The target is a DUF1735 domain-containing protein from Alistipes, possibly one domain of it. The structures and outcomes below are all computed estimates of interface quality, and no experiment stands behind them.

Target sequence: MKRILIFLCTIASTAGYISCSDSAIGDEYGSTLIYMPQATHNLGTDNNLTLKLSKEAVTATPSKRTQTTLGIYRAGTAPKESATVDLLIDKDSLTSAQQYAQSGNAGSKYDIYKTGVLLDKKYYDKLPETLTIPNGSREATTQLVLHNAEIFADYPVGQILLLPVRIANPTRYTLNHSLSLTMVVITLAD

Starting design, a 91-residue minibinder: DKRLIRVFFRLFSTKYKGDFERLFKRSKNPLMKNLKVDLFELYDIYKKKGEVSSFSFDAVLAELLNLIEVSKDKEVKRVFKKFVDEVKKSL

The starting design lays its second and third helices across the target's strands and nearby loops. On helix 2, Asn34 hydrogen-bonds to the backbone of target Ser31 and sits against Ala75 and Gly76, Val37 rests on Gly76 and Thr77, and Asp38 forms a salt bridge with Arg138. On helix 3, Phe55 fills a site lined by target Pro37, Thr69, Gly71, Ile72, Glu139 and Thr141. Further along, Ala59 lies against Tyr35, Pro37 and Tyr73, Glu63 hydrogen-bonds to Tyr35, and Asn66 hydrogen-bonds to Asn176.

## Design 1

Asn34Ser + Asp58Asn + Ala59Tyr changes one residue on helix 2 and two on helix 3. It scores far below the starting design, which stays the best design so far. Before the swaps, Asn34 holds the backbone of target Ser31, Asp58 pairs with Arg3 and hydrogen-bonds to Gln38, and Ala59 nestles against Tyr35, Pro37 and Tyr73. Afterwards the model cannot place the binder reliably, so the new contacts are unknown. Tyrosine is much larger than alanine and may not fit at 59, but the three swaps are not separated.

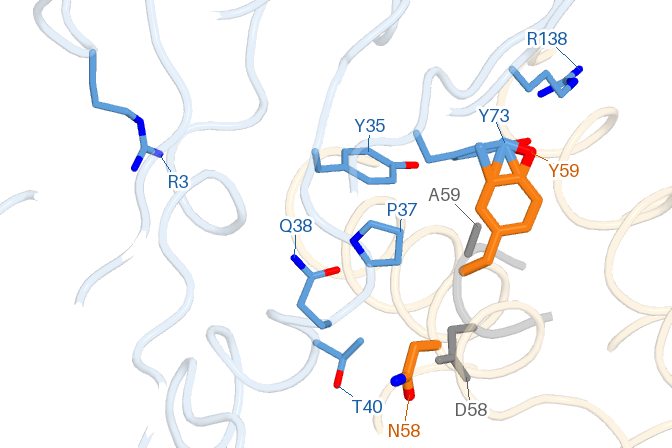
Ala59Tyr and Asp58Asn beside target residues including Tyr35, Pro37, Gln38 and Tyr73, with old side chains gray, new ones orange and the target's blue. Only one of the repeated predictions is pictured each time, with dashes for its possible hydrogen bonds; the text counts only contacts that most of the models share.

## Design 2

Leu61Tyr + Glu69Gln + Lys88Gly touches the edge of the interface: two positions late in helix 3 and one on helix 4. It scores level with the best design so far, which is kept. Leu61 had rested on target Phe7, Glu69 had hydrogen-bonded to His41, and Lys88 had only grazed Leu8. None of the three replacements holds a steady contact, and the binder shifts on the target. Since the score hardly moves, these peripheral contacts probably contribute little, at least when changed together.

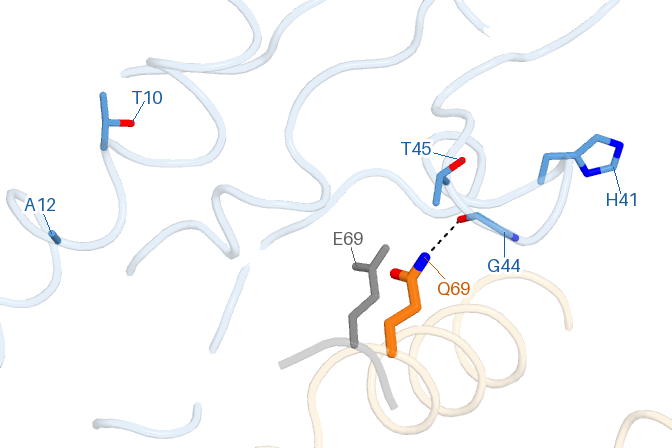
Glu69Gln near target residues Thr10, Ala12, His41, Gly44 and Thr45.

## Design 3

Asp38Ile is a single swap in the middle of helix 2. It is predicted to bind worse than the best design so far, which carries on unchanged. Asp38 forms a salt bridge with target Arg138, hydrogen-bonds to the backbone of Gly76 and touches Ala75. Isoleucine keeps only an apolar contact, now with Tyr73. The binder also shifts, costing Asn34 its hydrogen bond to Ser31 and Ser56 its hydrogen bond to Glu139. The likely reason is that isoleucine has no polar group to offer at this spot.

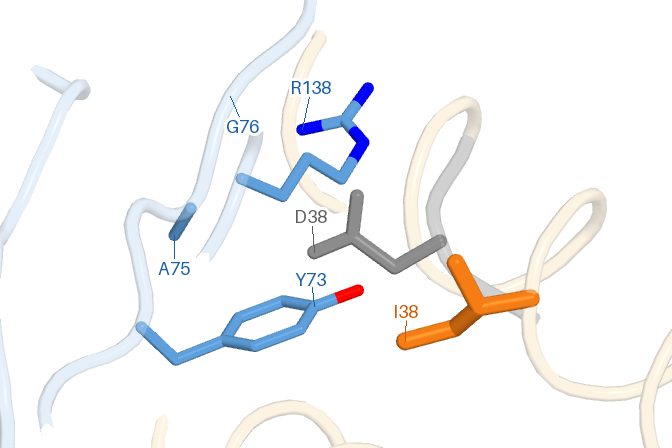
Asp38Ile with target residues Tyr73, Ala75, Gly76 and Arg138.

## Design 4

Asn34Gln + Asp38Glu + Phe57Glu lengthens two contact residues on helix 2 and puts a charge on helix 3. It falls far below the best design so far and is dropped. Asn34 and Asp38 both reach the target's backbone in the parent, at Ser31 and Gly76 respectively, while Phe57 has no steady target contact. The new design gets no trustworthy placement. Glutamine and glutamate keep the chemistry of the residues they replace but are longer, so a tight fit on helix 2 may be disturbed; Phe57Glu could equally be to blame.

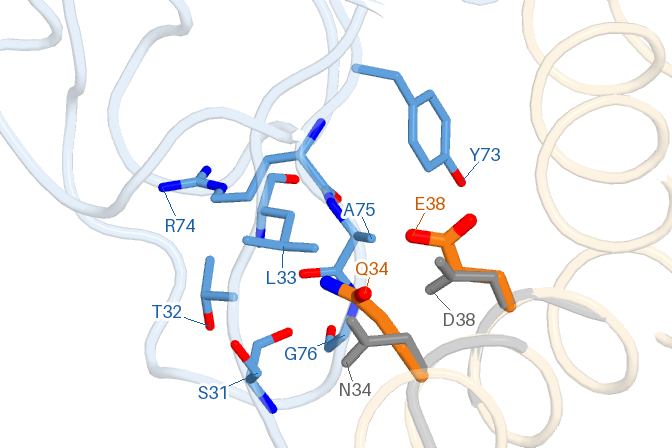
Asn34Gln and Asp38Glu, laid onto the earlier design's pose, near target residues Ser31, Tyr73, Ala75 and Gly76.

## Design 5

Leu4Ile + Val37Ile + Glu63Asp makes three conservative swaps, on helices 1, 2 and 3. Conservative or not, it scores far below the best design so far, which remains in place. Leu4 makes no steady contact with the target. Val37 rests on target Gly76 and Thr77, and Glu63 both hydrogen-bonds to Tyr35 and lies against it. Where the new side chains end up is not predicted with confidence. Aspartate is shorter than glutamate and may fall short of Tyr35, though the trio hides which swap matters.

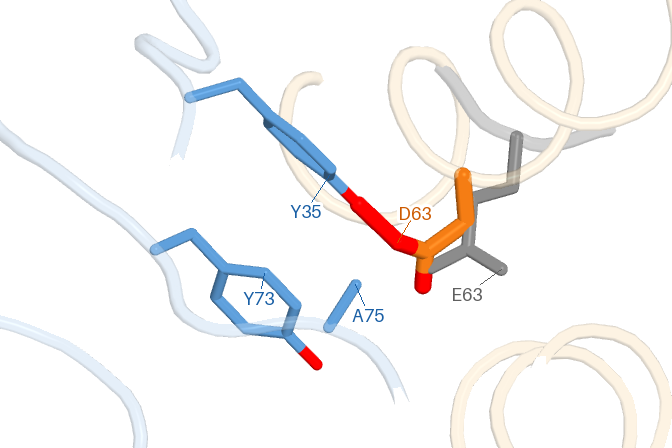
Glu63Asp with target residues Tyr35, Tyr73 and Ala75.

## Design 6

Ile5Tyr + Asn34Tyr + Val70His places two aromatic rings and an imidazole on helices 1, 2 and 3. The result is predicted to bind far worse, and the best design so far is retained. Only Asn34 touches the target beforehand, through the backbone of Ser31 and through Ala75 and Gly76. No reliable arrangement emerges after the swaps. Tyrosine is far bulkier than asparagine and may crowd this site, but Ile5 and Val70 changed too, and either could upset the binder itself.

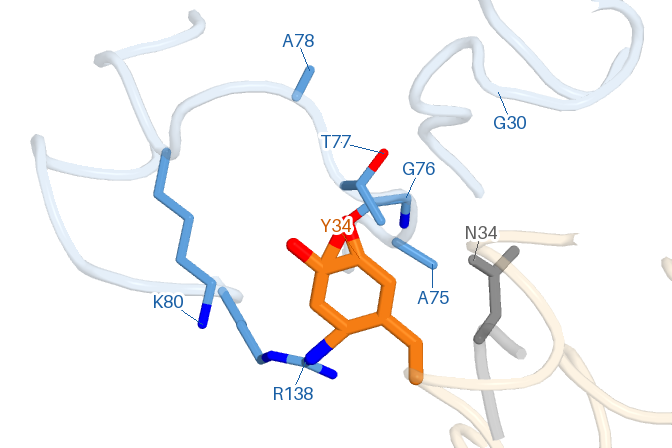
Asn34Tyr near target residues including Gly30, Ala75, Gly76, Thr77 and Arg138.

## Design 7

Asp44Glu + Glu63Gln alters helix 2 away from the target and helix 3 against Tyr35. It scores above the starting design and becomes the best design so far. Residue 44 has no steady target contact before or after. Gln63 keeps what Glu63 had, a hydrogen bond to target Tyr35 and contact with its side chain. The listed contacts therefore do not explain the gain. Glutamine matches glutamate in length without its charge, which may suit this spot, but the two swaps came together.

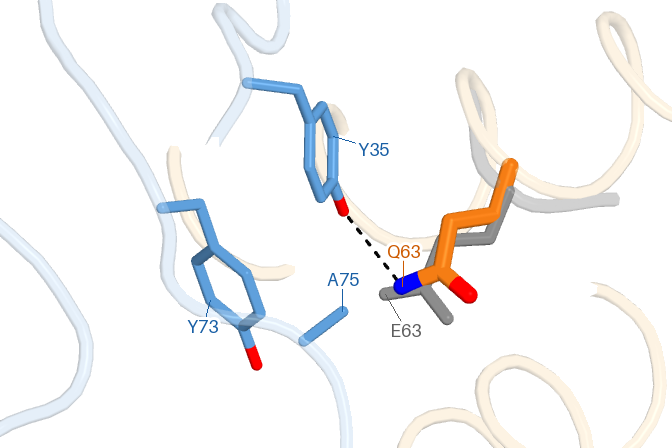
Glu63Gln with target residues Tyr35, Tyr73 and Ala75.

## Design 8

Val37Glu + Val60Tyr + Asn66Met changes one residue on helix 2 and two on helix 3. It lands far below the best design so far, which stands. Val37 rests on target Thr77, Val60 has only a glancing contact with Tyr35, and Asn66 hydrogen-bonds to Asn176 and Ser178 while lying against Leu179. The model finds no dependable position for the altered binder. Val37Glu replaces an apolar side chain with a charged one, a plausible source of trouble, but nothing here isolates it.

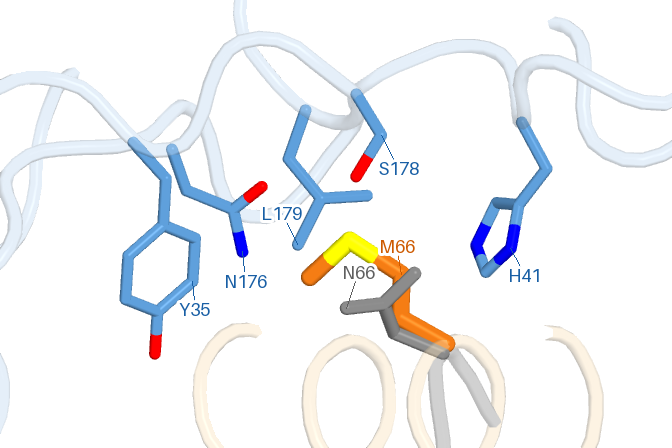
Asn66Met, laid onto the earlier design's pose, with target residues Tyr35, His41, Asn176, Ser178 and Leu179.

## Design 9

Phe55Pro + Gln63Arg + Glu69Gln runs along helix 3. It is predicted to bind far worse than the best design so far and is not carried forward. Phe55 has the broadest set of contacts in the parent, touching target Pro37, Thr69, Gly71, Ile72, Glu139 and Thr141. Gln63 holds Tyr35, and Glu69 holds His41. The placement is lost once all three change. Proline is smaller than phenylalanine and has no aromatic ring, so it probably leaves the Phe55 site poorly filled, though the other swaps may add to the damage.

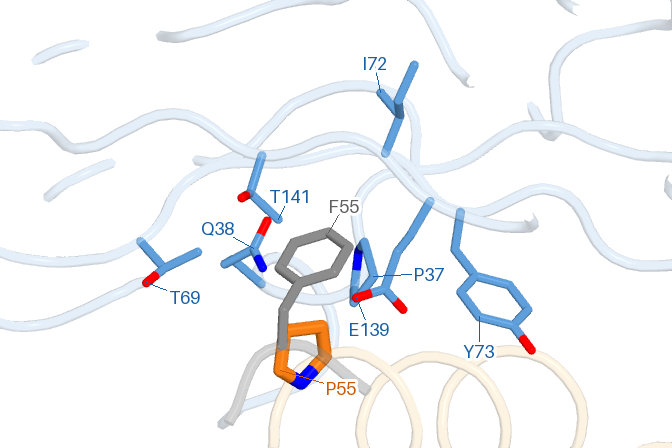
Phe55Pro with target residues Pro37, Gln38, Thr69, Ile72, Tyr73, Glu139 and Thr141.

## Design 10

Lys33Ser + Asp58Tyr + Ala59Met takes a charge off helix 2 and adds bulk on helix 3. It scores far below the best design so far, and the parent is kept. Lys33 loses its salt bridge with target Glu28, and serine makes no steady contact in its place. Tyr58 gains contacts with Pro37, Thr40 and His41, where Asp58 had very little. Met59 still touches Pro37 and Tyr73 and adds Glu139, but the backbone hydrogen bond from residue 59 to Tyr35 is gone. The binder settles in a different pose, perhaps because the larger side chains push it off; more contact at these positions does not mean a better score.

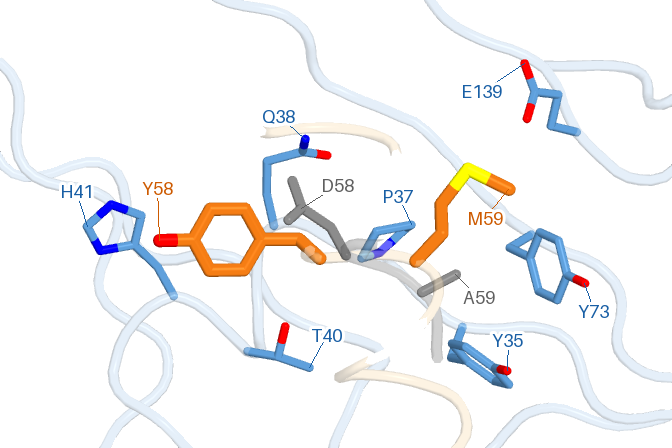
Ala59Met and Asp58Tyr with target residues including Tyr35, Pro37, Thr40, His41 and Glu139.

## Design 11

Glu51Lys + Ser56Arg + Asn66Phe changes a loop residue and two positions on helix 3. It scores above the best design so far and takes its place. Residue 51 has no steady target contact either way. Ser56 had hydrogen-bonded to target Glu139; Arg56 lies against Glu139 instead, though close to the like-charged Arg138. Phe66 gives up the hydrogen bonds of Asn66 but covers Asn176, Ser178 and Leu179. The added aromatic surface beside Leu179 may help, but the gain belongs to the three swaps jointly.

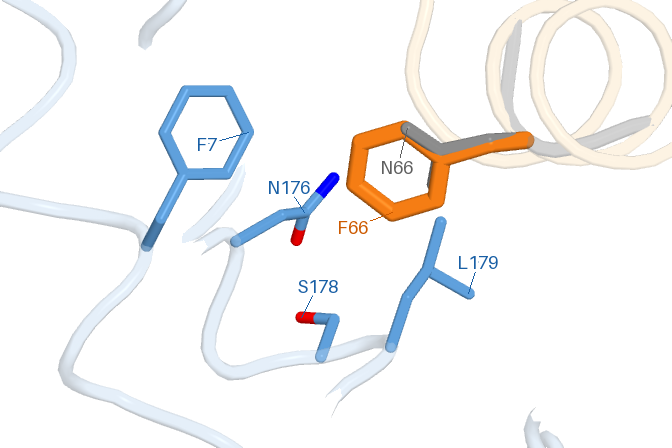
Asn66Phe, with the old binder laid onto the new pose, near target residues Phe7, Asn176, Ser178 and Leu179.

## Design 12

Asp38Ser returns to the middle of helix 2 with one swap. It is predicted to bind better than its parent and is now the best design so far. Asp38 had a salt bridge with target Arg138 and touched Tyr73 and Ala75. Ser38 trades all this for a hydrogen bond to Tyr73. Fewer contacts with a better score is not something the contact list explains. Possibly a small, neutral, polar residue avoids the cost of burying a charge, while still offering the polar group that isoleucine lacked.

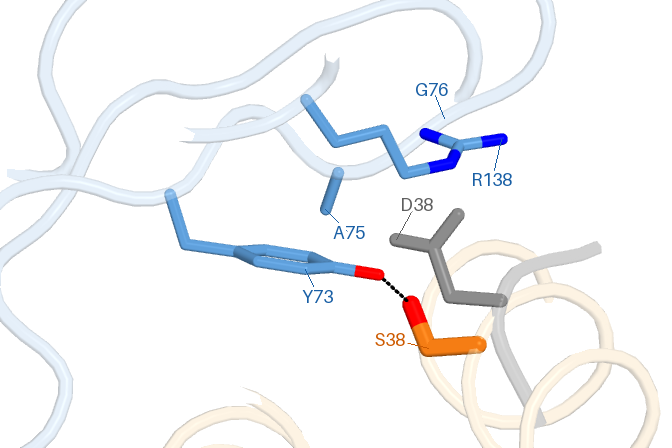
Asp38Ser with target residues Tyr73, Ala75, Gly76 and Arg138.

## Design 13

Asp19Glu is a lone swap on helix 1. It scores about the same as the best design so far, which is retained. Neither aspartate nor glutamate makes a steady contact with the target here. The charge is unchanged and the side chain only slightly longer, so a flat result is unsurprising.

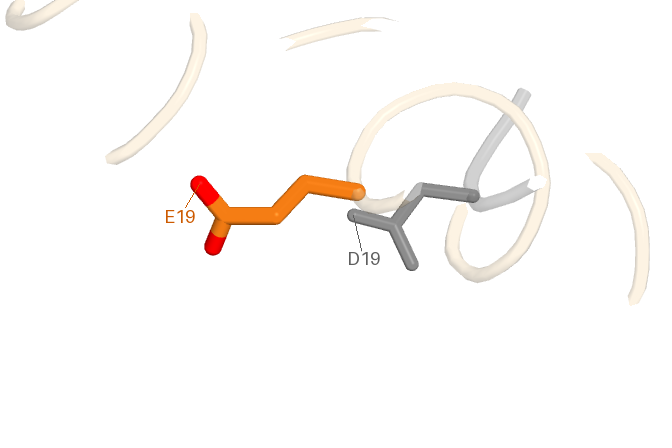
Asp19Glu, with no target residue close enough to be drawn.

## Design 14

Ala62Phe + Phe66His moves the aromatic ring one turn back along helix 3. It scores far below the best design so far and is set aside. Ala62 touches only target Pro37, whereas Phe62 spreads over Tyr35, Thr40, Asn176 and Leu179. Phe66 had covered Asn176, Ser178 and Leu179, and His66 keeps no steady contact. The ring at 62 evidently does not make up for the one lost at 66, perhaps because it crowds a place that suits alanine.

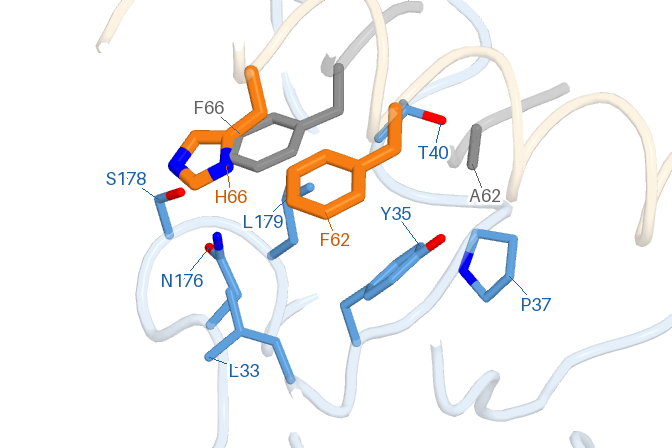
Ala62Phe and Phe66His with target residues including Tyr35, Pro37, Thr40, Asn176 and Leu179.

## Design 15

Arg56His + Ala59Val alters two neighboring contact positions on helix 3. It is predicted to bind worse, leaving the best design so far unchanged. Arg56 forms a salt bridge with target Glu139; His56 keeps a hydrogen bond to it. Val59 still touches Pro37 and Tyr73 but loses the backbone hydrogen bond to Tyr35. The pose shifts, and Ser38 loses Tyr73 while Glu41 loses its salt bridge with Arg138. Valine's extra bulk may be what nudges the helix, though His56 cannot be ruled out.

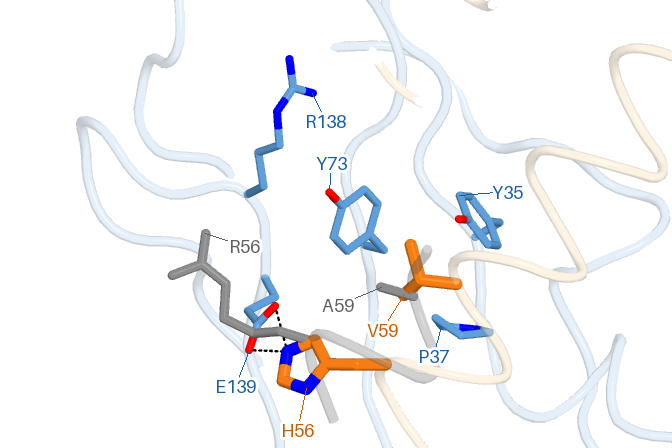
Ala59Val and Arg56His with target residues Tyr35, Pro37, Tyr73, Arg138 and Glu139.

## Design 16

Leu11Ile + Ser38Asp + Val70Thr restores aspartate on helix 2 and changes helices 1 and 3 away from the target. It scores below the best design so far, so Ser38 stays. Asp38 regains its salt bridge with target Arg138 and its hydrogen bond to the backbone of Gly76, and it touches Tyr73. Residues 11 and 70 have no steady target contact before or after. Richer contacts again accompany a lower score, in keeping with Design 12, though the two other swaps blur the comparison.

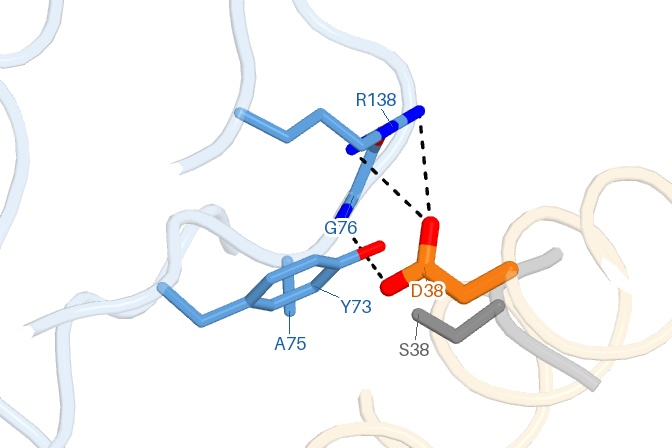
Ser38Asp with target residues Tyr73, Ala75, Gly76 and Arg138.

## Design 17

Asn34Arg + Phe55Leu changes a contact residue on each of the two main helices. It scores far below the best design so far and is rejected. Asn34 lies against target Gly30 and Ala75, and Phe55 still fills its site among Pro37, Thr69, Gly71, Ile72, Glu139 and Thr141. With both replaced, no convincing placement is found. Leucine is apolar but smaller than phenylalanine and lacks the ring, so it may fill the site less well; the large, charged arginine is an equally possible cause.

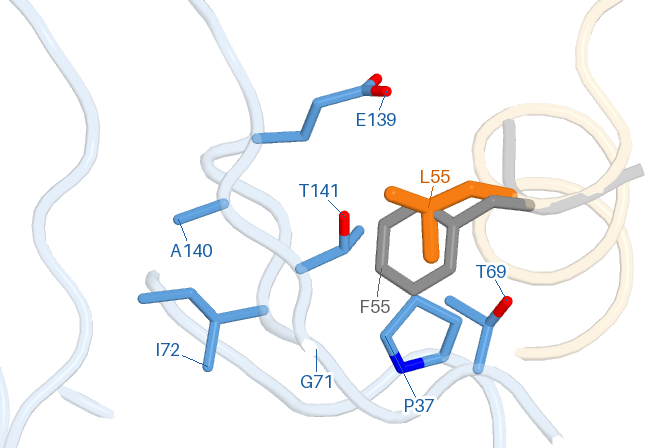
Phe55Leu, laid onto the earlier design's pose, with target residues including Pro37, Thr69, Ile72, Glu139 and Thr141.

## The best design overall

The best design is the one from Design 12, which carries Asp38Ser, Asp44Glu, Glu51Lys, Ser56Arg, Glu63Gln and Asn66Phe. It scores far above the starting design, and its predicted interface is confident.

Final sequence: DKRLIRVFFRLFSTKYKGDFERLFKRSKNPLMKNLKVSLFELYEIYKKKGKVSSFRFDAVLAQLLFLIEVSKDKEVKRVFKKFVDEVKKSL

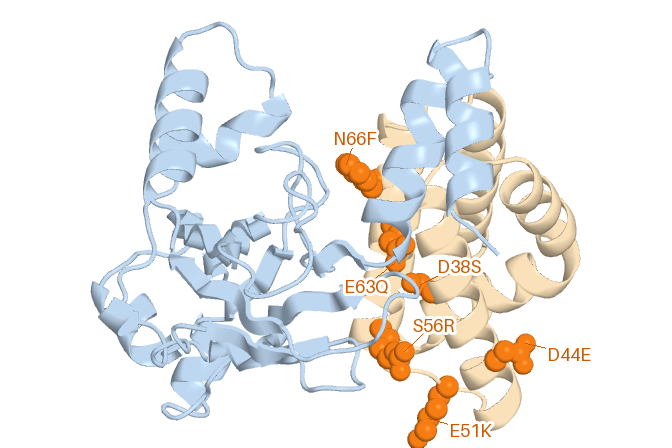
The whole final complex, with the target pale blue, the binder pale orange and the side chains that differ from the start shown as orange spheres.

## What this target wants from a binder

The predictions favor a binder whose third helix carries most of the interface. Position 55 appears to want phenylalanine, set among target Pro37, Thr69, Gly71, Ile72, Glu139 and Thr141; proline and leucine both appear only in designs that fail badly, alongside other swaps. Positions 59 and 62 seem to want alanine, since every larger residue tried there comes with a lower score, again never alone. At 63, glutamine keeps the hydrogen bond to target Tyr35 and sits in the best design. At 66, phenylalanine against Asn176, Ser178 and Leu179 is favored over histidine or methionine, and arginine at 56 can pair with Glu139, though neither gain is isolated.

On helix 2, position 38 gives the clearest lesson: as single swaps, isoleucine scores below aspartate and serine above it, so a small, neutral, polar residue is favored. Asparagine at 34 and valine at 37 are best left alone, as each replacement came in a design that scored far lower. What to avoid is extra bulk where the helices lie close to the target, and the assumption that more contacts mean a better binder.